The target is a glutathione S-transferase from a flowering plant (Mesangiospermae), a member of an enzyme family that attaches glutathione to reactive compounds. The site is an exposed strand near its N-terminus, together with the neighbouring helices and loops.

Target sequence: MAVEVALLDFWPSMFGMRAKVALALKGIKYEYKEENLREKSPLLLKMNPIHKKIPVYDSGRKIWTSNGEEQENAKKEFIEVLKVLEGELGEKPFFGGGKIGFVDVALIPFYTWFYAYEKCGNFSIEEECPKILSWAKKCLEIESVSQSLSDSAKVYEFVLAYQKKLGIE

The starting binder, an 81-residue miniprotein: MKLIIRVLDPDEVEELPSSSSAFALNLILKDDGKETYYNAYLEPSDDDDDDTLTFPLVDNDDGKVVEILELSKNGELRIYP

The binder's first strand pairs with target residues Glu4 to Leu8 through backbone hydrogen bonds, while its loops and other strands lie against the surrounding surface. All structures and binding outcomes here are computer predictions, with nothing measured. Each mutant is built on the current lead, initially the starting design, and compared with it.

## Mutant 1: F23G and G75N

Binder Phe23, in a loop, grazes target Phe15 and His51, and Gly75, in the last strand, shares a backbone hydrogen bond with target Val3. Predicted binding is stronger, and both swaps pass into the current lead. Asn75 keeps that bond, hydrogen-bonds to the backbone of target Val3 and Lys29, and packs against Lys29. Gly23 only brushes Phe15, and the binder shifts position. Either the added bonds or a more flexible loop could be responsible.

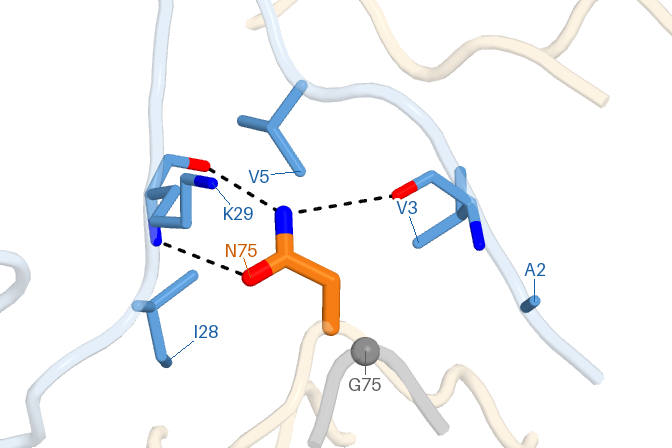
G75N beside target Val3 and Lys29, with the old side chain gray, the new one orange and target residues blue. These views use one predicted model apiece and draw its polar contacts as dashes; only those that persist from model to model count as bonds in the text.

## Mutant 2: I4V and L71I

The binder's Ile4 and Leu71, both in strands, rest on target Leu8 and Val5, respectively. The pair is predicted to be harmless but brings no gain, so neither is kept. Val4 loosens its contact with Leu8, while Ile71 reaches target Val5 and Ile28. Similar aliphatic side chains apparently serve equally well.

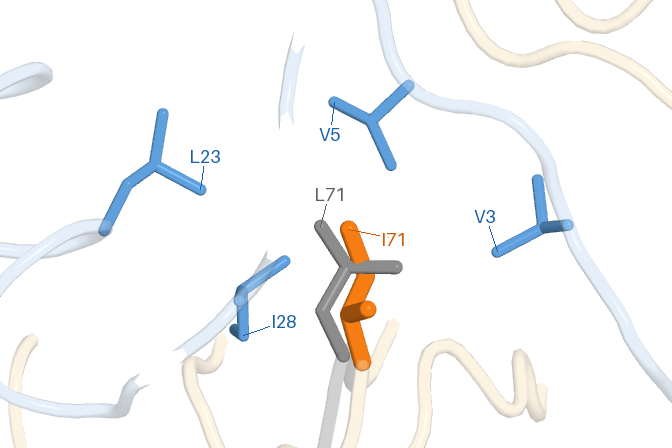
L71I with target Val5, Leu23 and Ile28.

## Mutant 3: Y41F

Tyr41, in a binder loop, packs against target Ile50. Predicted binding is unchanged, and tyrosine stays. Phe41 makes the same contact, which suggests that the hydroxyl contributes little.

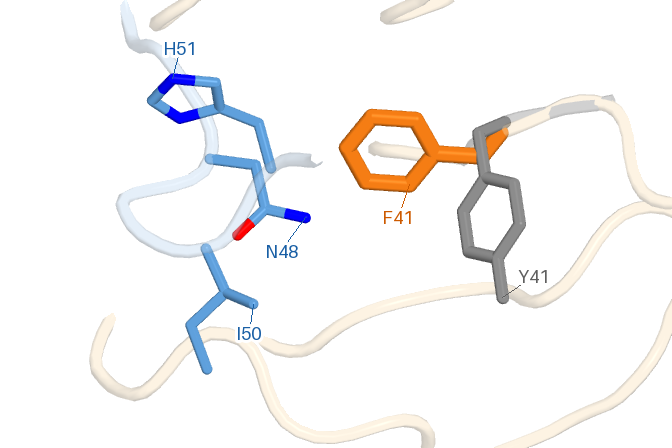
Y41F near target Asn48, Ile50 and His51.

## Mutant 4: Y41M

Here binder Tyr41 trades the ring that lies on target Ile50 for a flexible chain. This mutant is predicted to bind about as tightly as the current lead and is set aside. Met41 leaves Ile50 and merely skims target Asn48 and Lys52, so the ring's contact seems dispensable.

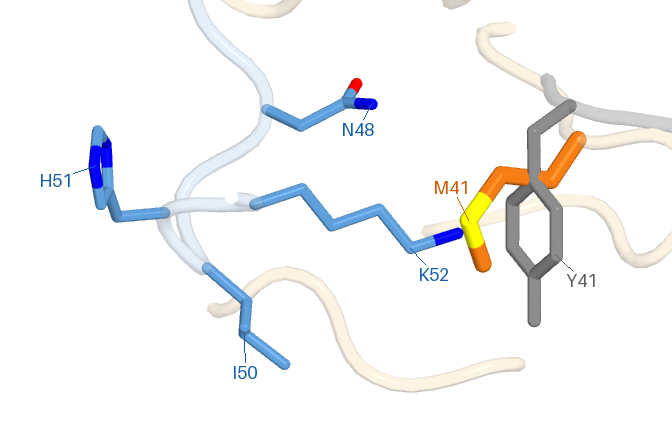
Y41M near target Asn48, Ile50 and Lys52.

## Mutant 5: D11S

Binder loop residue Asp11 forms a salt bridge with target Arg61 and a backbone hydrogen bond to target Tyr162. The swap is predicted to be neutral and is not adopted. Ser11 loses both, but binder Glu14 gains a salt bridge with target Lys165, which may compensate.

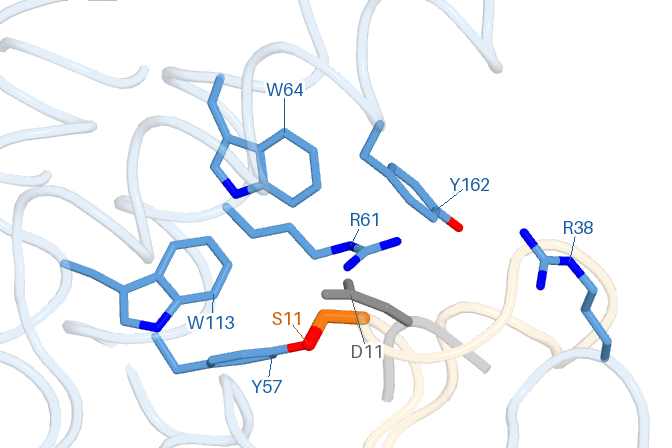
D11S with target Tyr57, Arg61 and Tyr162.

## Mutant 6: V13A

Val13, in the same binder loop, has no stable contact with the target. Shortening it leaves predicted binding where it was, and valine remains. Ala13 only grazes target Leu37, so there was probably little to lose.

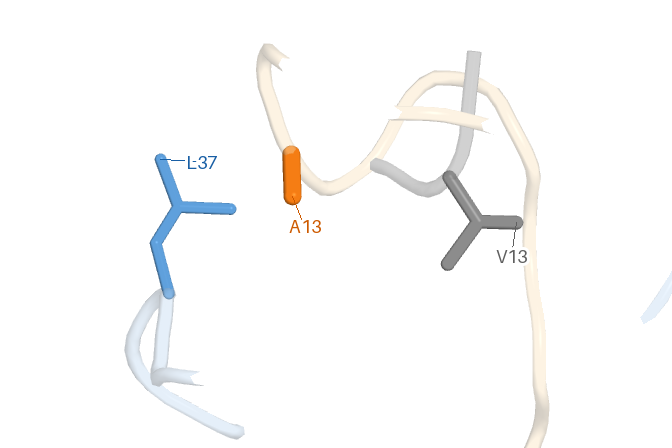
V13A near target Leu37, with the old binder laid onto the new pose.

## Mutant 7: P44K

The binder's Pro44 sits in a loop against target Phe102. Lysine is predicted to be neither helpful nor harmful and is not retained. It also packs on Phe102, presumably using its hydrocarbon stem, but finds no further partner.

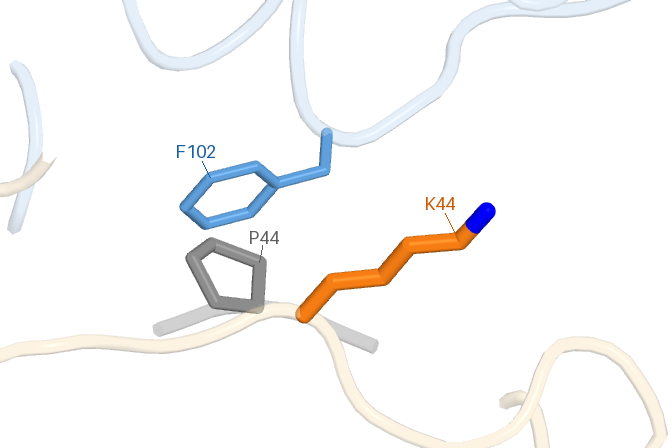
P44K against target Phe102.

## Mutant 8: L42R and L71M

Binder Leu42, in a loop, packs on target Arg18, and binder Leu71 on target Val5. The mutant is predicted to bind more weakly and is dropped. Arg42 lies against target Phe102 instead, Met71 moves to target Ile28, and nearby contacts with target Lys26 and Lys99 rearrange or lapse. A positive charge near Arg18 may be unwelcome, although losing the Val5 contact could also be to blame.

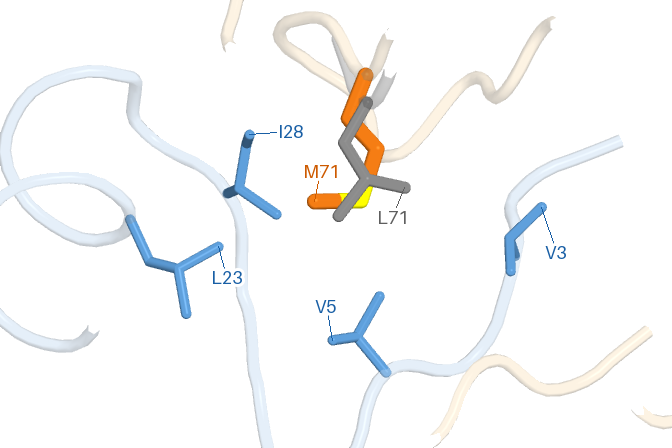
L71M with target Val5, Leu23 and Ile28.

## Mutant 9: S19E

Binder loop residue Ser19 lightly touches target His51, Lys52, Lys53 and Asp58. Predicted binding holds steady, and the current lead stands. Glu19 only brushes His51 and forms no salt bridge with the lysines, so its charge likely goes unused.

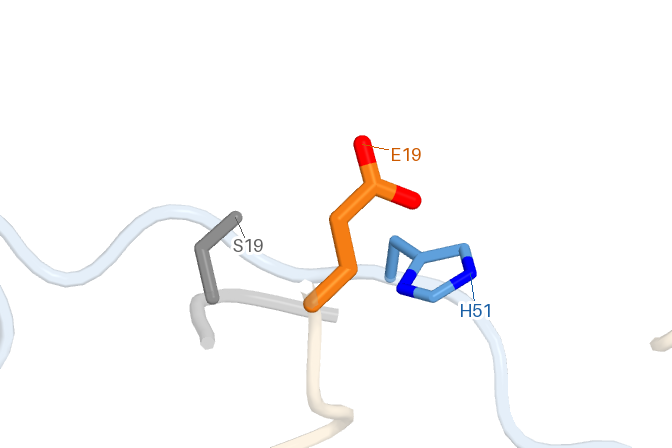
S19E near target His51, with the old binder laid onto the new pose.

## Mutant 10: P44F

Binder Pro44, resting on target Phe102, now becomes an aromatic residue. The swap is predicted to be helpful, and this mutant becomes the current lead. Phe44 packs among target Ala22, Leu25, Lys26, Gly101, Phe102 and Val105, and binder Leu42 also settles against target Ala22. The broad ring probably fills a largely nonpolar pocket between helices, of which proline and lysine reach only the edge.

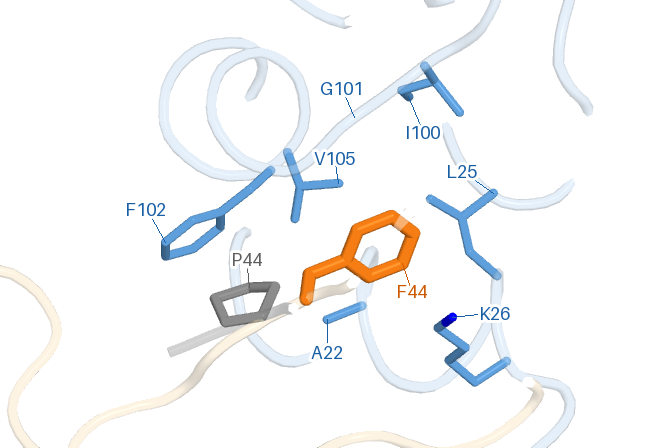
P44F among target Ala22, Leu25, Lys26, Phe102 and Val105.

## Mutant 11: A22I and D48M

In the binder's loops, Ala22 packs on target Lys52 and Ile54, and Asp48 forms a salt bridge with target Lys99. Predicted binding is weaker, so both swaps are discarded. Ile22 relocates to target Arg18, Phe102 and Ala106, while Met48 scarcely touches target Ile100. Binder Ser20 also loses its packing on target His51, and binder Asp46 its hydrogen bond to Lys99. A displaced loop, the missing charge pair or both could explain the decline.

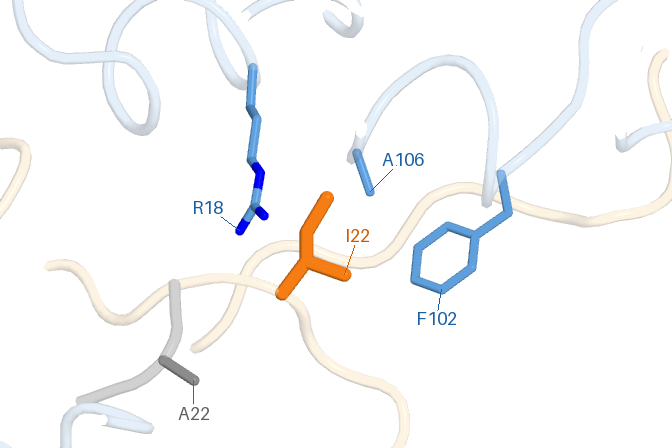
A22I with target Arg18, Phe102 and Ala106, the old binder laid onto the new pose.

## Mutant 12: N75G

Binder Asn75, hydrogen-bonded to target Val3 and Lys29, reverts to glycine. The reversal is predicted to be harmless, though with no gain asparagine stays. Gly75 gives up the side-chain contacts but preserves the backbone bond to Val3. Those contacts thus seem optional, hinting that F23G mattered more in mutant 1, although the binder has since acquired Phe44.

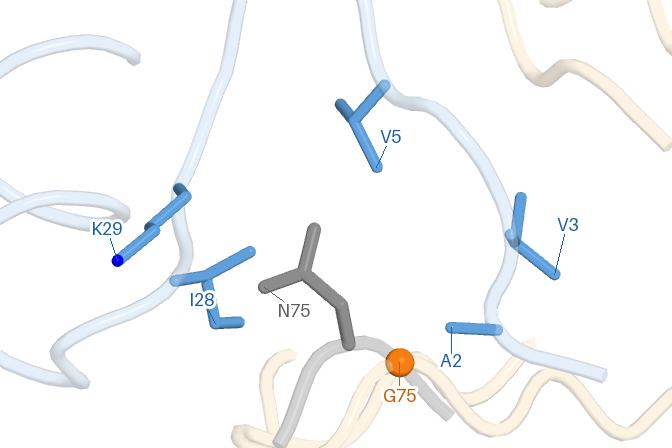
N75G beside target Val3 and Lys29.

## Mutant 13: R6K and S19E

Arg6, in the binder's first strand, packs on target Leu8 and forms a salt bridge with target Glu35; binder Ser19 skims target Ile50 and His51. No change in binding is predicted, and neither swap is carried forward. Lys6 still covers Leu8 and hydrogen-bonds to target Ser41 instead, perhaps offsetting the lost bridge. Glu19 only grazes target Lys52 and Lys53.

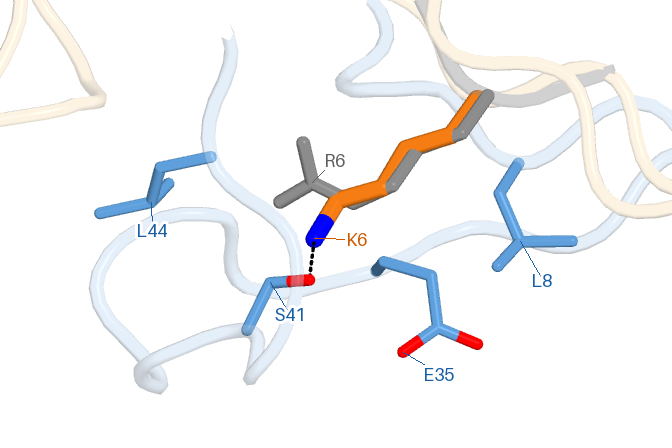
R6K with target Leu8, Glu35 and Ser41.

## Mutant 14: L53V and N60E

Binder strand residue Leu53 lies on target Ala22, Leu23 and Ile28, while binder Asn60 brushes target Lys46, Met47 and Asn48. The pair is predicted to make no difference and is left out. Val53 covers the same patch and also touches target Lys26, so a smaller hydrophobic group appears sufficient. Glu60 hardly reaches Lys46.

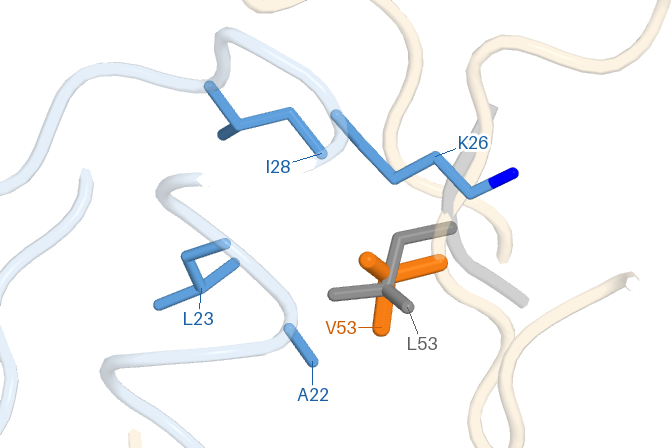
L53V against target Ala22, Leu23, Lys26 and Ile28.

## Mutant 15: E12D and E76Q

The binder's Glu12 packs on target Leu44, and its Glu76 makes glancing contact with the target's first residues. Predicted binding matches that of the current lead, which is retained. Asp12 leaves Leu44 and skims target Lys40 and Tyr162, while Gln76 stays as loosely engaged as before. Both positions look peripheral.

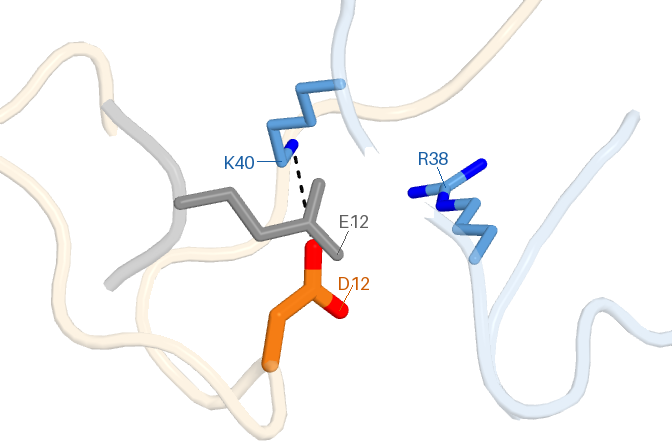
E12D near target Arg38 and Lys40, with the old binder laid onto the new pose.

## Mutant 16: M1L and N75F

Binder Met1 packs on target Met1 and Val3 and shares a backbone hydrogen bond with target Glu4; binder Asn75 bonds to target Val3 and Lys29. Together the swaps are predicted to be harmful, and they are abandoned. Leu1 keeps methionine's contacts. Phe75 packs on Val3 but loses the hydrogen bonds, including the backbone one that glycine preserved, and binder Ile5 and Val7 slip off target Val5 and Leu7. The bulky ring may disturb the strand pairing, though a contribution from M1L cannot be excluded.

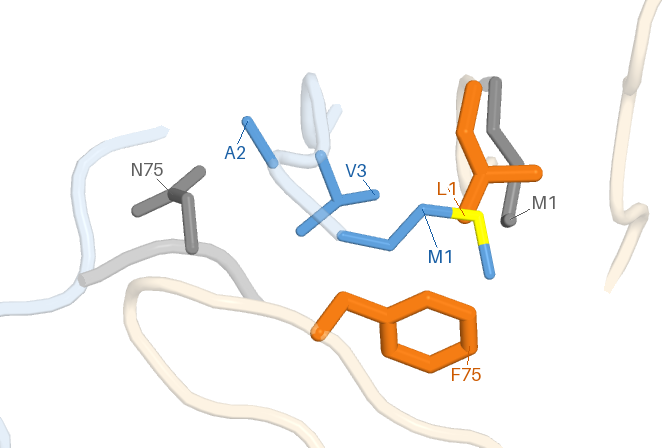
N75F and M1L near target Met1, Ala2 and Val3, with the old binder laid onto the new pose.

## Mutant 17: S19E

Binder Ser19, lightly touching target Ile50 and His51, is swapped alone in the Phe44 background. Predicted binding is no stronger or weaker, and serine stays. Glu19 hovers by target Lys52, Lys53 and Asp58, again apparently too loosely placed to form a salt bridge.

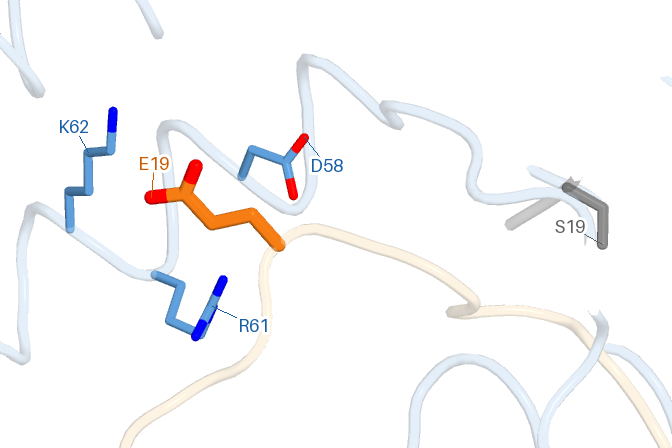
S19E near target Asp58, Arg61 and Lys62, with the old binder laid onto the new pose.

## What the target favors

The best design is mutant 10, which carries F23G, P44F and G75N. It is predicted to bind more tightly than the starting design, and its interface is modelled with confidence.

Final sequence: MKLIIRVLDPDEVEELPSSSSAGALNLILKDDGKETYYNAYLEFSDDDDDDTLTFPLVDNDDGKVVEILELSKNNELRIYP

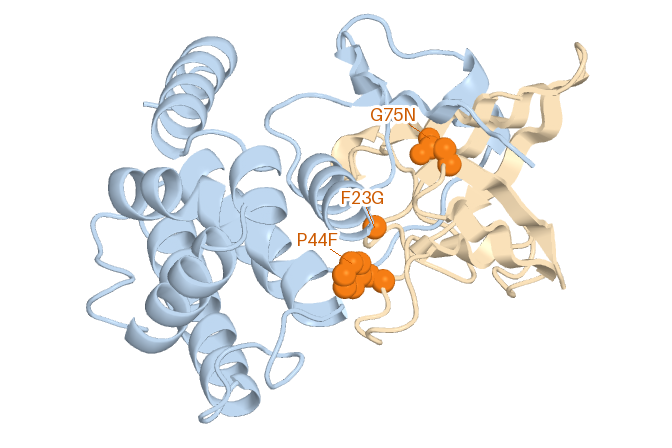
The final complex, with the target pale blue, the binder pale orange and side chains that differ from the start as orange spheres.

The predictions favor a binder that pairs its first strand with target Glu4 to Leu8, laying hydrophobic Ile5 and Val7 over target Val5, Leu7 and Phe15. The clearest side-chain preference is an aromatic ring at binder position 44, in the pocket around target Leu25, Phe102 and Val105. Aliphatic residues at binder 53 and 71 suit the patch around target Val5, Leu23 and Ile28. Glycine or asparagine at binder 75 preserves the backbone bond to target Val3, and glycine at binder 23 may also help.

Binder positions 11, 12, 13, 19 and 41 tolerate the swaps tried, and acids added at 19 or 60 bring no predicted benefit. The combinations to avoid are L42R with L71M, A22I with D48M, and M1L with N75F. Since individual blame is unresolved, the predictions favor keeping binder Leu42 nonpolar, Ala22 small, Asp48 acidic beside target Lys99, and position 75 free of bulk.